Researcher: A methionine sits on a helix of our target, just ahead of a run of leucines. The protein is an antitoxin from Hyphomicrobiales, possibly a single domain of it.

Its sequence is: MAHVRLTEFRQNIATYFDQVLSSRAPLLVTRQGSEAMVLVAEGEYESMQETLHLLSTPANSARLRESIGQLRKGQVVESDPTL

The starting minibinder, 90 residues long, is: SEAERRFKEVVETFKALILMKGEETGVSDETVKRIQKKFEEMSPDAVKFLLEFLEKILDKRIEAVKGTDPEVLRSSEEFRGIVRALLKLL

Predicted complex (target, then binder):
Amino acid sequence: MAHVRLTEFRQNIATYFDQVLSSRAPLLVTRQGSEAMVLVAEGEYESMQETLHLLSTPANSARLRESIGQLRKGQVVESDPTL
Amino acid sequence: SEAERRFKEVVETFKALILMKGEETGVSDETVKRIQKKFEEMSPDAVKFLLEFLEKILDKRIEAVKGTDPEVLRSSEEFRGIVRALLKLL
Repeated sequence: MAHVRLTEFRQNIATYFDQVLSSRAPLLVTRQGSEAMVLVAEGEYESMQETLHLLSTPANSARLRESIGQLRKGQVVESDPTL
Repeated sequence: SEAERRFKEVVETFKALILMKGEETGVSDETVKRIQKKFEEMSPDAVKFLLEFLEKILDKRIEAVKGTDPEVLRSSEEFRGIVRALLKLL
């Protein structure tokens, strides 16, 4: 994830604003001695909120197990002993 | 490329998850398609940030419901497992 110090961000705010919009990637803005802030495009933020809302609903366990099974069929399984 | 194939797999798997949850919750097909389309448009870094954020939320939810709601606990643990599997592909 891209990082920038608050001082650099302040000096070049328009550049970093445009970077986040064009890349659609988050930007971590850091300051010594404090929790960092994350800059995300509005569209990405809305997508995260909608996704969280949908996925926060409890799922039927049988259907969730089926989904996990499809995930394992469609990719290298994380528990593959050849890792 | 290998990284591009992995990213496509993450996107397609997550889209399938969104469809399944939409069917279970009765959310409109239009809403499901909109969320899927927005996810397709996300960069790999944005997808990774979303998945890491979801993992943190699920960690907190699992701790909060331990010993109180076994169905929510199990559902949350299963979803966290999927999120972790997707993160390993990125």

How are its variants judged?

Modeller: Each is compared with the incumbent, the best design so far. All structures and binding outcomes here are computed, not measured. Mutations are always in the binder.

Researcher: What about isoleucine 18 to valine in helix 1, with glutamate 78 to glutamine in helix 4?

Modeller: The start has no reliable placement on the target, so its contacts are unknown. This variant is predicted to bind about as well, and its placement is uncertain too.

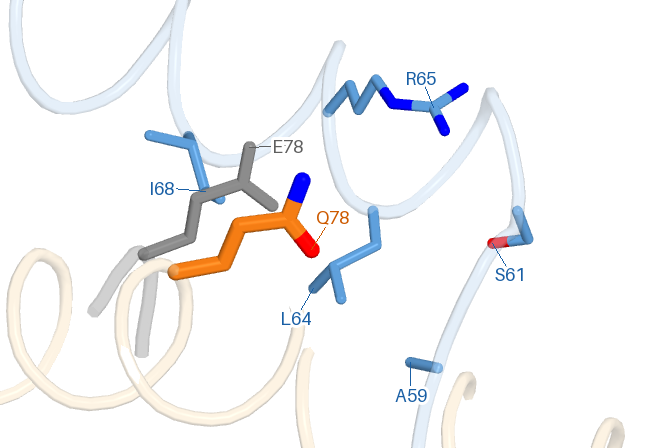
Glutamate 78 to glutamine, with the old side chain gray, the new one orange, and target residues including Ser61 and Arg65 blue. Only one of the repeated predictions is pictured each time, with dashes for its possible hydrogen bonds; only those that persist from model to model count as bonds in the text.

Researcher: And glutamate 23 to aspartate with glutamate 24 to lysine, in helix 1?

Modeller: The prediction hardly moves. Shortening one acid and reversing its neighbour's charge leaves the docking unresolved.

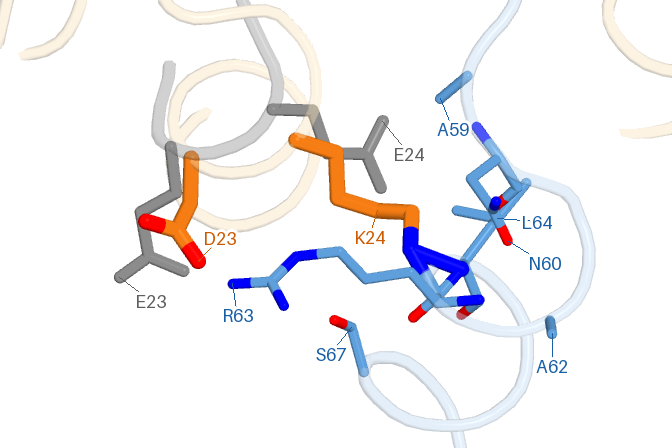
Glutamate 23 to aspartate and glutamate 24 to lysine near target Asn60 and Arg63, with the old binder overlaid on the new pose.

Researcher: In the same helix, glutamate 9 to isoleucine and methionine 20 to glutamate?

Modeller: They come out level in the prediction, with no dependable contacts to interpret.

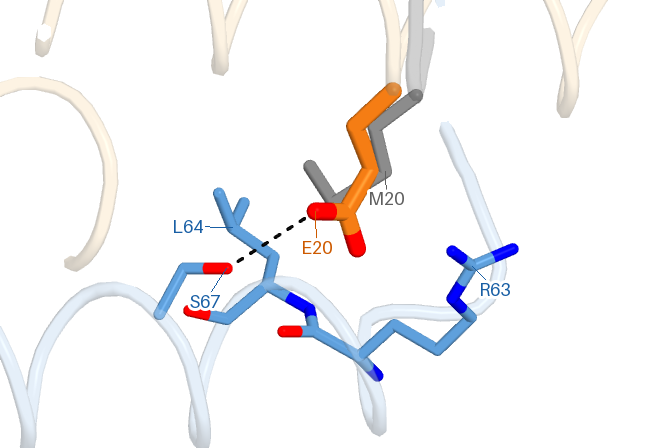
Methionine 20 to glutamate, with target Arg63, Leu64 and Ser67.

Researcher: How about isoleucine 18 to phenylalanine, plus arginine 74 to tryptophan and glutamate 78 to methionine in helix 4?

Modeller: That variant is predicted to bind more weakly and is dropped. Without a trustworthy pose, contacts cannot say why.

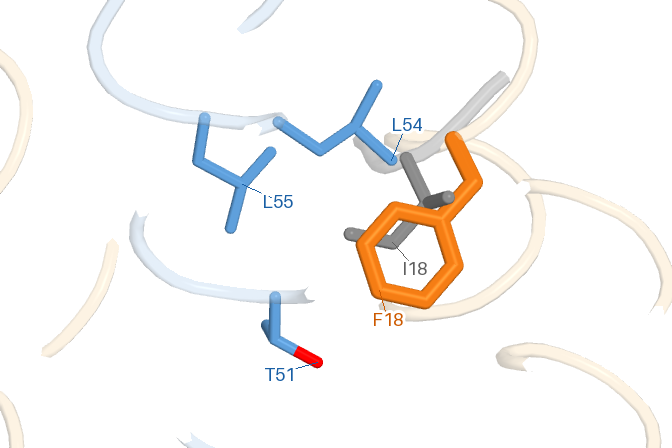
Isoleucine 18 to phenylalanine, with target Thr51, Leu54 and Leu55.

Researcher: Leucine 50 to methionine alone, in helix 3?

Modeller: Predicted binding is essentially unchanged. The binder's Met50 does rest against target Met48, but the start remains the incumbent.

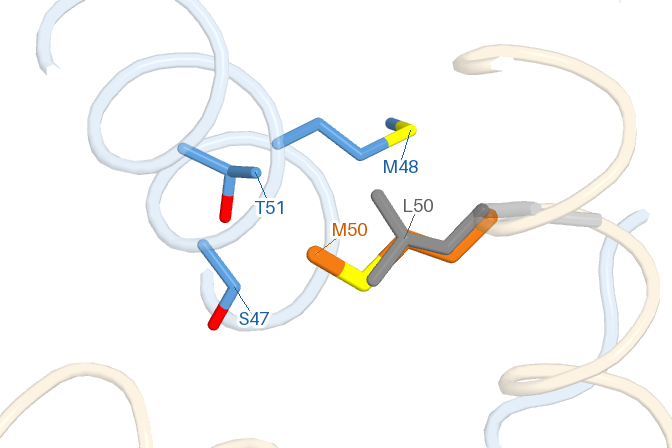
Leucine 50 to methionine near target Ser47, Met48 and Thr51, with the old binder overlaid on the new pose.

Researcher: What of threonine 25 to asparagine, glutamate 41 to methionine and lysine 88 to asparagine, in helices 1, 2 and 4?

Modeller: Neither gain nor loss is predicted. Binder Asn25 hydrogen-bonds to the backbone of target Leu54 and leans on target Thr57, while the other two make no lasting contact.

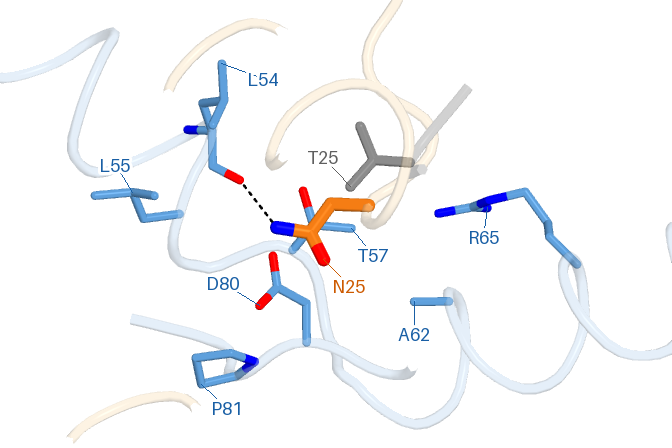
Threonine 25 to asparagine near target Leu54 and Thr57, with the old binder overlaid on the new pose.

Researcher: Glutamate 9 to threonine, with lysine 38 to tyrosine in helix 2?

Modeller: The model rates it about equal to the start and cannot place it with confidence.

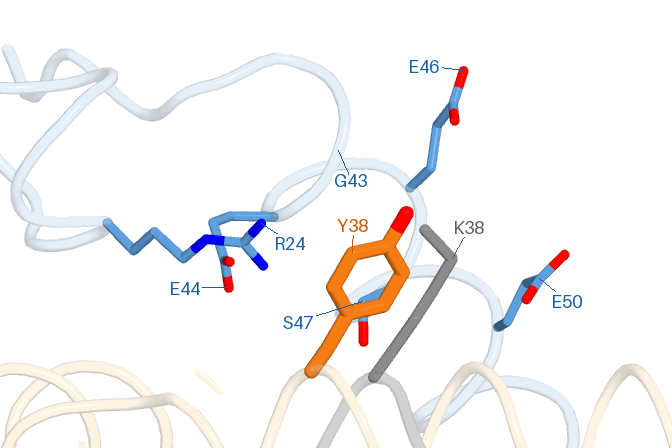
Lysine 38 to tyrosine, with target Glu44, Ser47 and Glu50.

Researcher: Lysine 38 to asparagine, with alanine 46 to methionine in helix 3?

Modeller: This variant is predicted to bind far more tightly and becomes the incumbent. In a now well-defined pose, binder Asn38 meets target Ser47, and binder Met46 nestles among target Pro26, Val40, Glu44 and Met48. A long, flexible, nonpolar side chain plausibly fills space that alanine cannot reach, though either mutation could contribute.

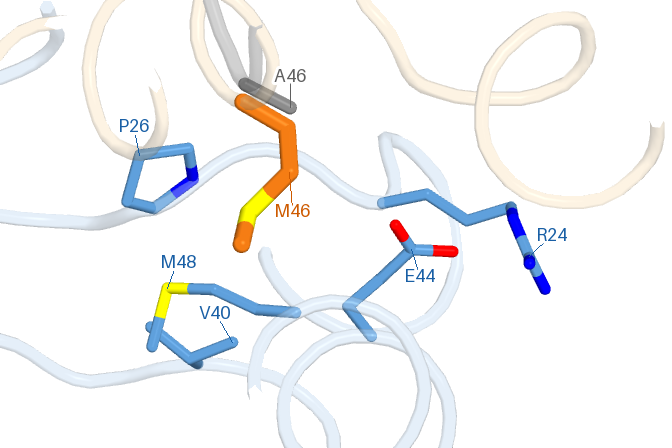
Alanine 46 to methionine, with target Pro26, Val40, Glu44 and Met48.

Researcher: What does arginine 61 to isoleucine do in helix 3?

Modeller: The incumbent's Arg61 hydrogen-bonds to the backbone of target Ser56. Replacing it brings a large predicted loss, so arginine stays. Isoleucine finds no stable partner, and the pose shifts. Binder Lys21 leaves target Leu55 and binder Ile35 leaves target Glu50 and Thr51, although binder Asn38 gains hydrogen bonds to that pair. The arginine's bond, which an isoleucine side chain cannot make, probably helps hold the binder in register.

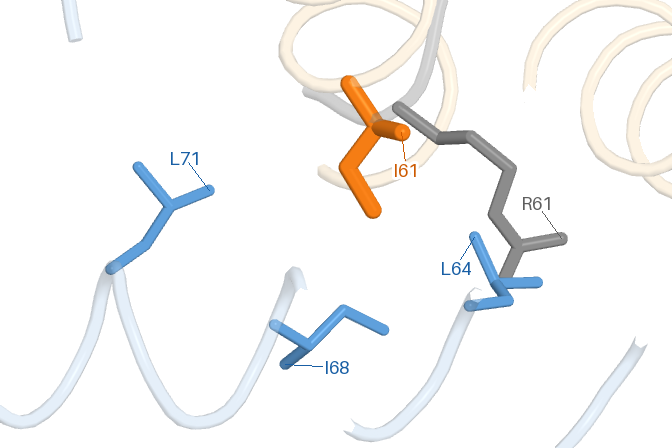
Arginine 61 to isoleucine with target Leu64, Ile68 and Leu71, the old binder overlaid on the new pose.

Researcher: Take glutamate 24 to leucine, serine 43 to glutamate in a loop, and glutamate 78 to lysine.

Modeller: Binder Glu24 and Ser43 hydrogen-bond to the backbones of target Asn60 and Arg24 respectively, and binder Glu78 grazes target Arg65. The variant comes out far behind in the prediction and is discarded. The pose moves, positions 24 and 78 disengage, and Glu43 merely rests on target Arg24. Lost hydrogen bonds may be responsible, as may lysine's positive charge near target Arg65, but the effects cannot be separated.

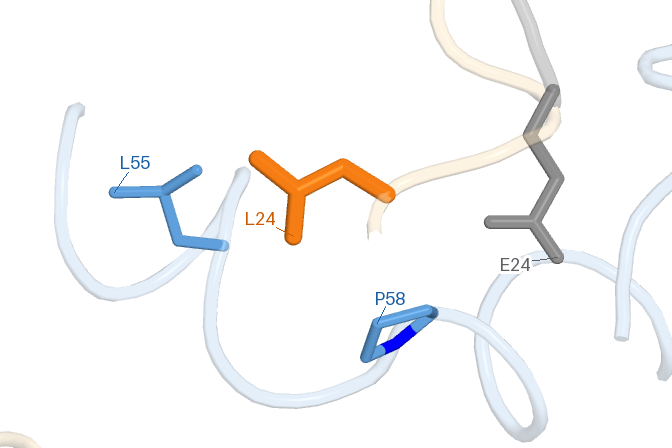
Glutamate 24 to leucine with target Leu55 and Pro58, the old binder overlaid on the new pose.

Researcher: And lysine 21 to isoleucine in helix 1, with glutamate 71 to proline in helix 4?

Modeller: Binder Lys21 lies across target Leu54 and Leu55 and hydrogen-bonds to the backbone of target Thr57, while binder Glu71 has no regular partner. The prediction is a draw, so the incumbent stands. Isoleucine keeps both leucine contacts, and proline brushes target Asn60 and Arg65. New contacts elsewhere, including a hydrogen bond from binder Thr13 to target Gln75, may offset the lost bond.

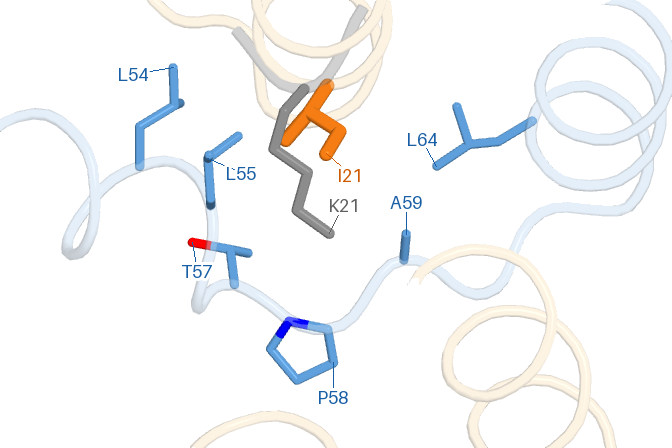
Lysine 21 to isoleucine, with target Leu54, Leu55 and Thr57.

Researcher: Isoleucine 35 to threonine in helix 2, with phenylalanine 79 to threonine in helix 4?

Modeller: Binder Ile35 touches target Glu50, Thr51 and Leu54, and binder Phe79 just reaches target Leu55. By the model, binding is about as likely as before, and neither mutation is kept. Thr35 retains target Thr51 and Leu54, Thr79 still skims target Leu55, and binder Phe14 picks up target Thr51. Smaller side chains seem tolerable here, perhaps because most packing survives.

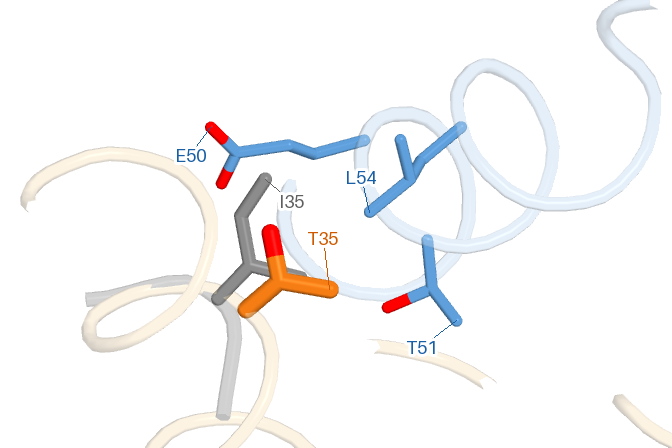
Isoleucine 35 to threonine, with target Glu50, Thr51 and Leu54.

Researcher: What about phenylalanine 53 to glutamine, in helix 3?

Modeller: The ring sits against target Leu52. Glutamine comes out ahead in the prediction and joins the incumbent. It only lightly touches target Met48 and Leu52, but binder Arg61 gains target Pro58, binder Phe79 gains target Leu64, and binder Glu78 hydrogen-bonds to target Ser61. Binder Ile35 loses target Leu54. Removing the rigid ring may let the rest of the binder settle better.

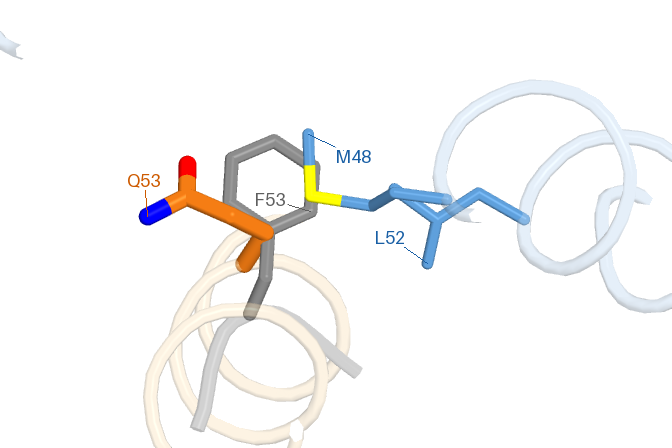
Phenylalanine 53 to glutamine, with target Met48 and Leu52.

Researcher: Isoleucine 35 to arginine, with glutamate 41 to aspartate?

Modeller: Binder Ile35 now contacts target Glu50 and Thr51, while binder Glu41 holds nothing consistently. The variant is less likely to bind, by the model, and is set aside. Arg35 lies against target Leu54 instead, and Asp41 stays unengaged. Binder Lys21 loses target Leu55, and binder helix 4 loses contacts with target Pro58 and Ala59. Since threonine seems tolerated at 35, arginine's length and charge may be the trouble, though the aspartate could share the blame.

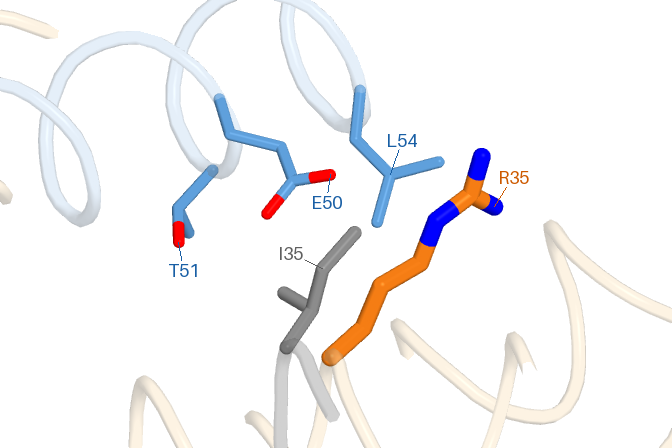
Isoleucine 35 to arginine, with target Glu50, Thr51 and Leu54.

Researcher: Leucine 54 to methionine, in the binder's helix 3?

Modeller: That leucine presses on target Leu52 and Leu55. Predicted binding holds steady, so the incumbent is unchanged. Methionine touches the same pair, suggesting that either nonpolar side chain serves.

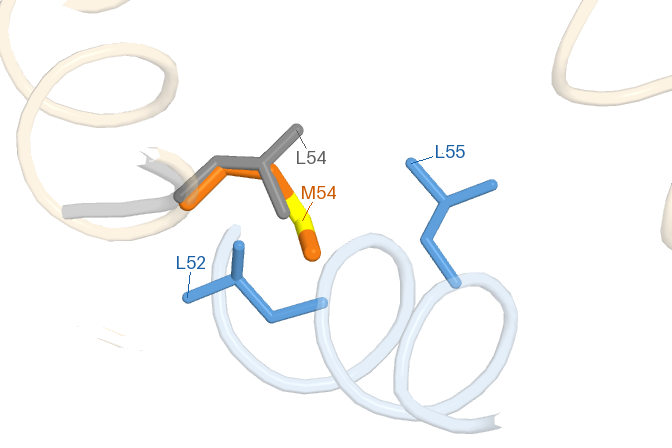
Binder leucine 54 to methionine, with target Leu52 and Leu55.

Researcher: And phenylalanine 14 to isoleucine, phenylalanine 39 to valine and leucine 50 to methionine, in helices 1, 2 and 3?

Modeller: Binder Phe14 rests on target Leu55, binder Phe39 has no persistent target contact, and binder Leu50 meets target Met48, Thr51 and Leu52. The trio gives a predicted gain and is carried forward. Ile14 only grazes target Leu55, Val39 reaches target Thr51, and Met50 keeps leucine's partners. Binder Ile18 and Leu54 gain target Leu55 and Ser56 respectively, while some helix 1 contacts are lost. Trimming two rings may allow a closer fit, but no single mutation earns the credit. The mutation at 50 is neutral alone, though that comparison is in the starting design.

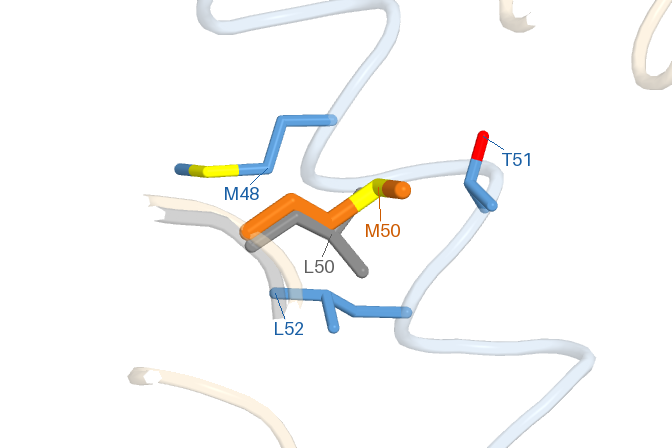
Leucine 50 to methionine, with target Met48, Thr51 and Leu52.

Researcher: Which design ranks best overall?

Modeller: The one carrying Ile14, Asn38, Val39, Met46, Met50 and Gln53. It has a confidently modelled interface and is predicted to bind far more tightly than the start.

Its sequence is: SEAERRFKEVVETIKALILMKGEETGVSDETVKRIQKNVEEMSPDMVKFMLEQLEKILDKRIEAVKGTDPEVLRSSEEFRGIVRALLKLL

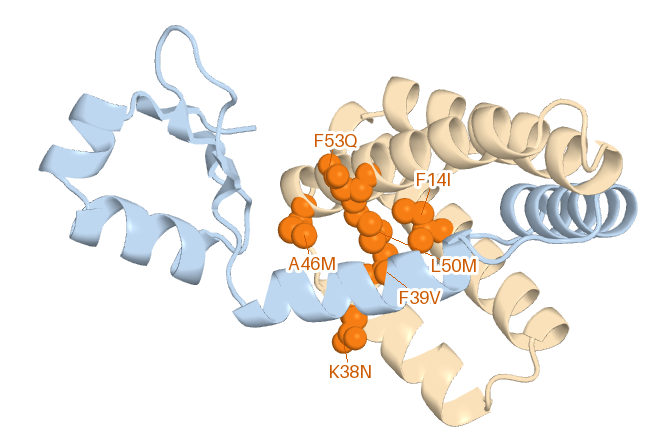
The whole final complex, with the target pale blue, the binder pale orange, and side chains that differ from the start as orange spheres.

Researcher: So what does this target want from a binder?

Modeller: The predictions favor nonpolar side chains around target Met48, Leu52 and Leu55. Binder Met46 and Phe49 cover target Pro26 and Met48, and binder Met50 and Leu54 continue along the target helix, with leucine or methionine apparently acceptable at both. Binder Ile18, Lys21 and Phe79 gather around target Leu55. Compact binder residues, Ile35, Asn38 and Val39, suit the more polar stretch at target Ser47, Glu50 and Thr51.

Around that core, the model favors hydrogen bonds to the target backbone, most clearly from binder Arg61, and also from Lys21, Ser43 and Ser75. Binder Arg34 and Glu78 add salt bridges to target Glu50 and Arg65 respectively.

The predictions argue against isoleucine at binder position 61 and phenylalanine at 53. Less certainly, because those mutations come in groups, they disfavor arginine at 35, aromatic rings at 14 and 39, and giving up the polar contacts at 24, 43 and 78 together.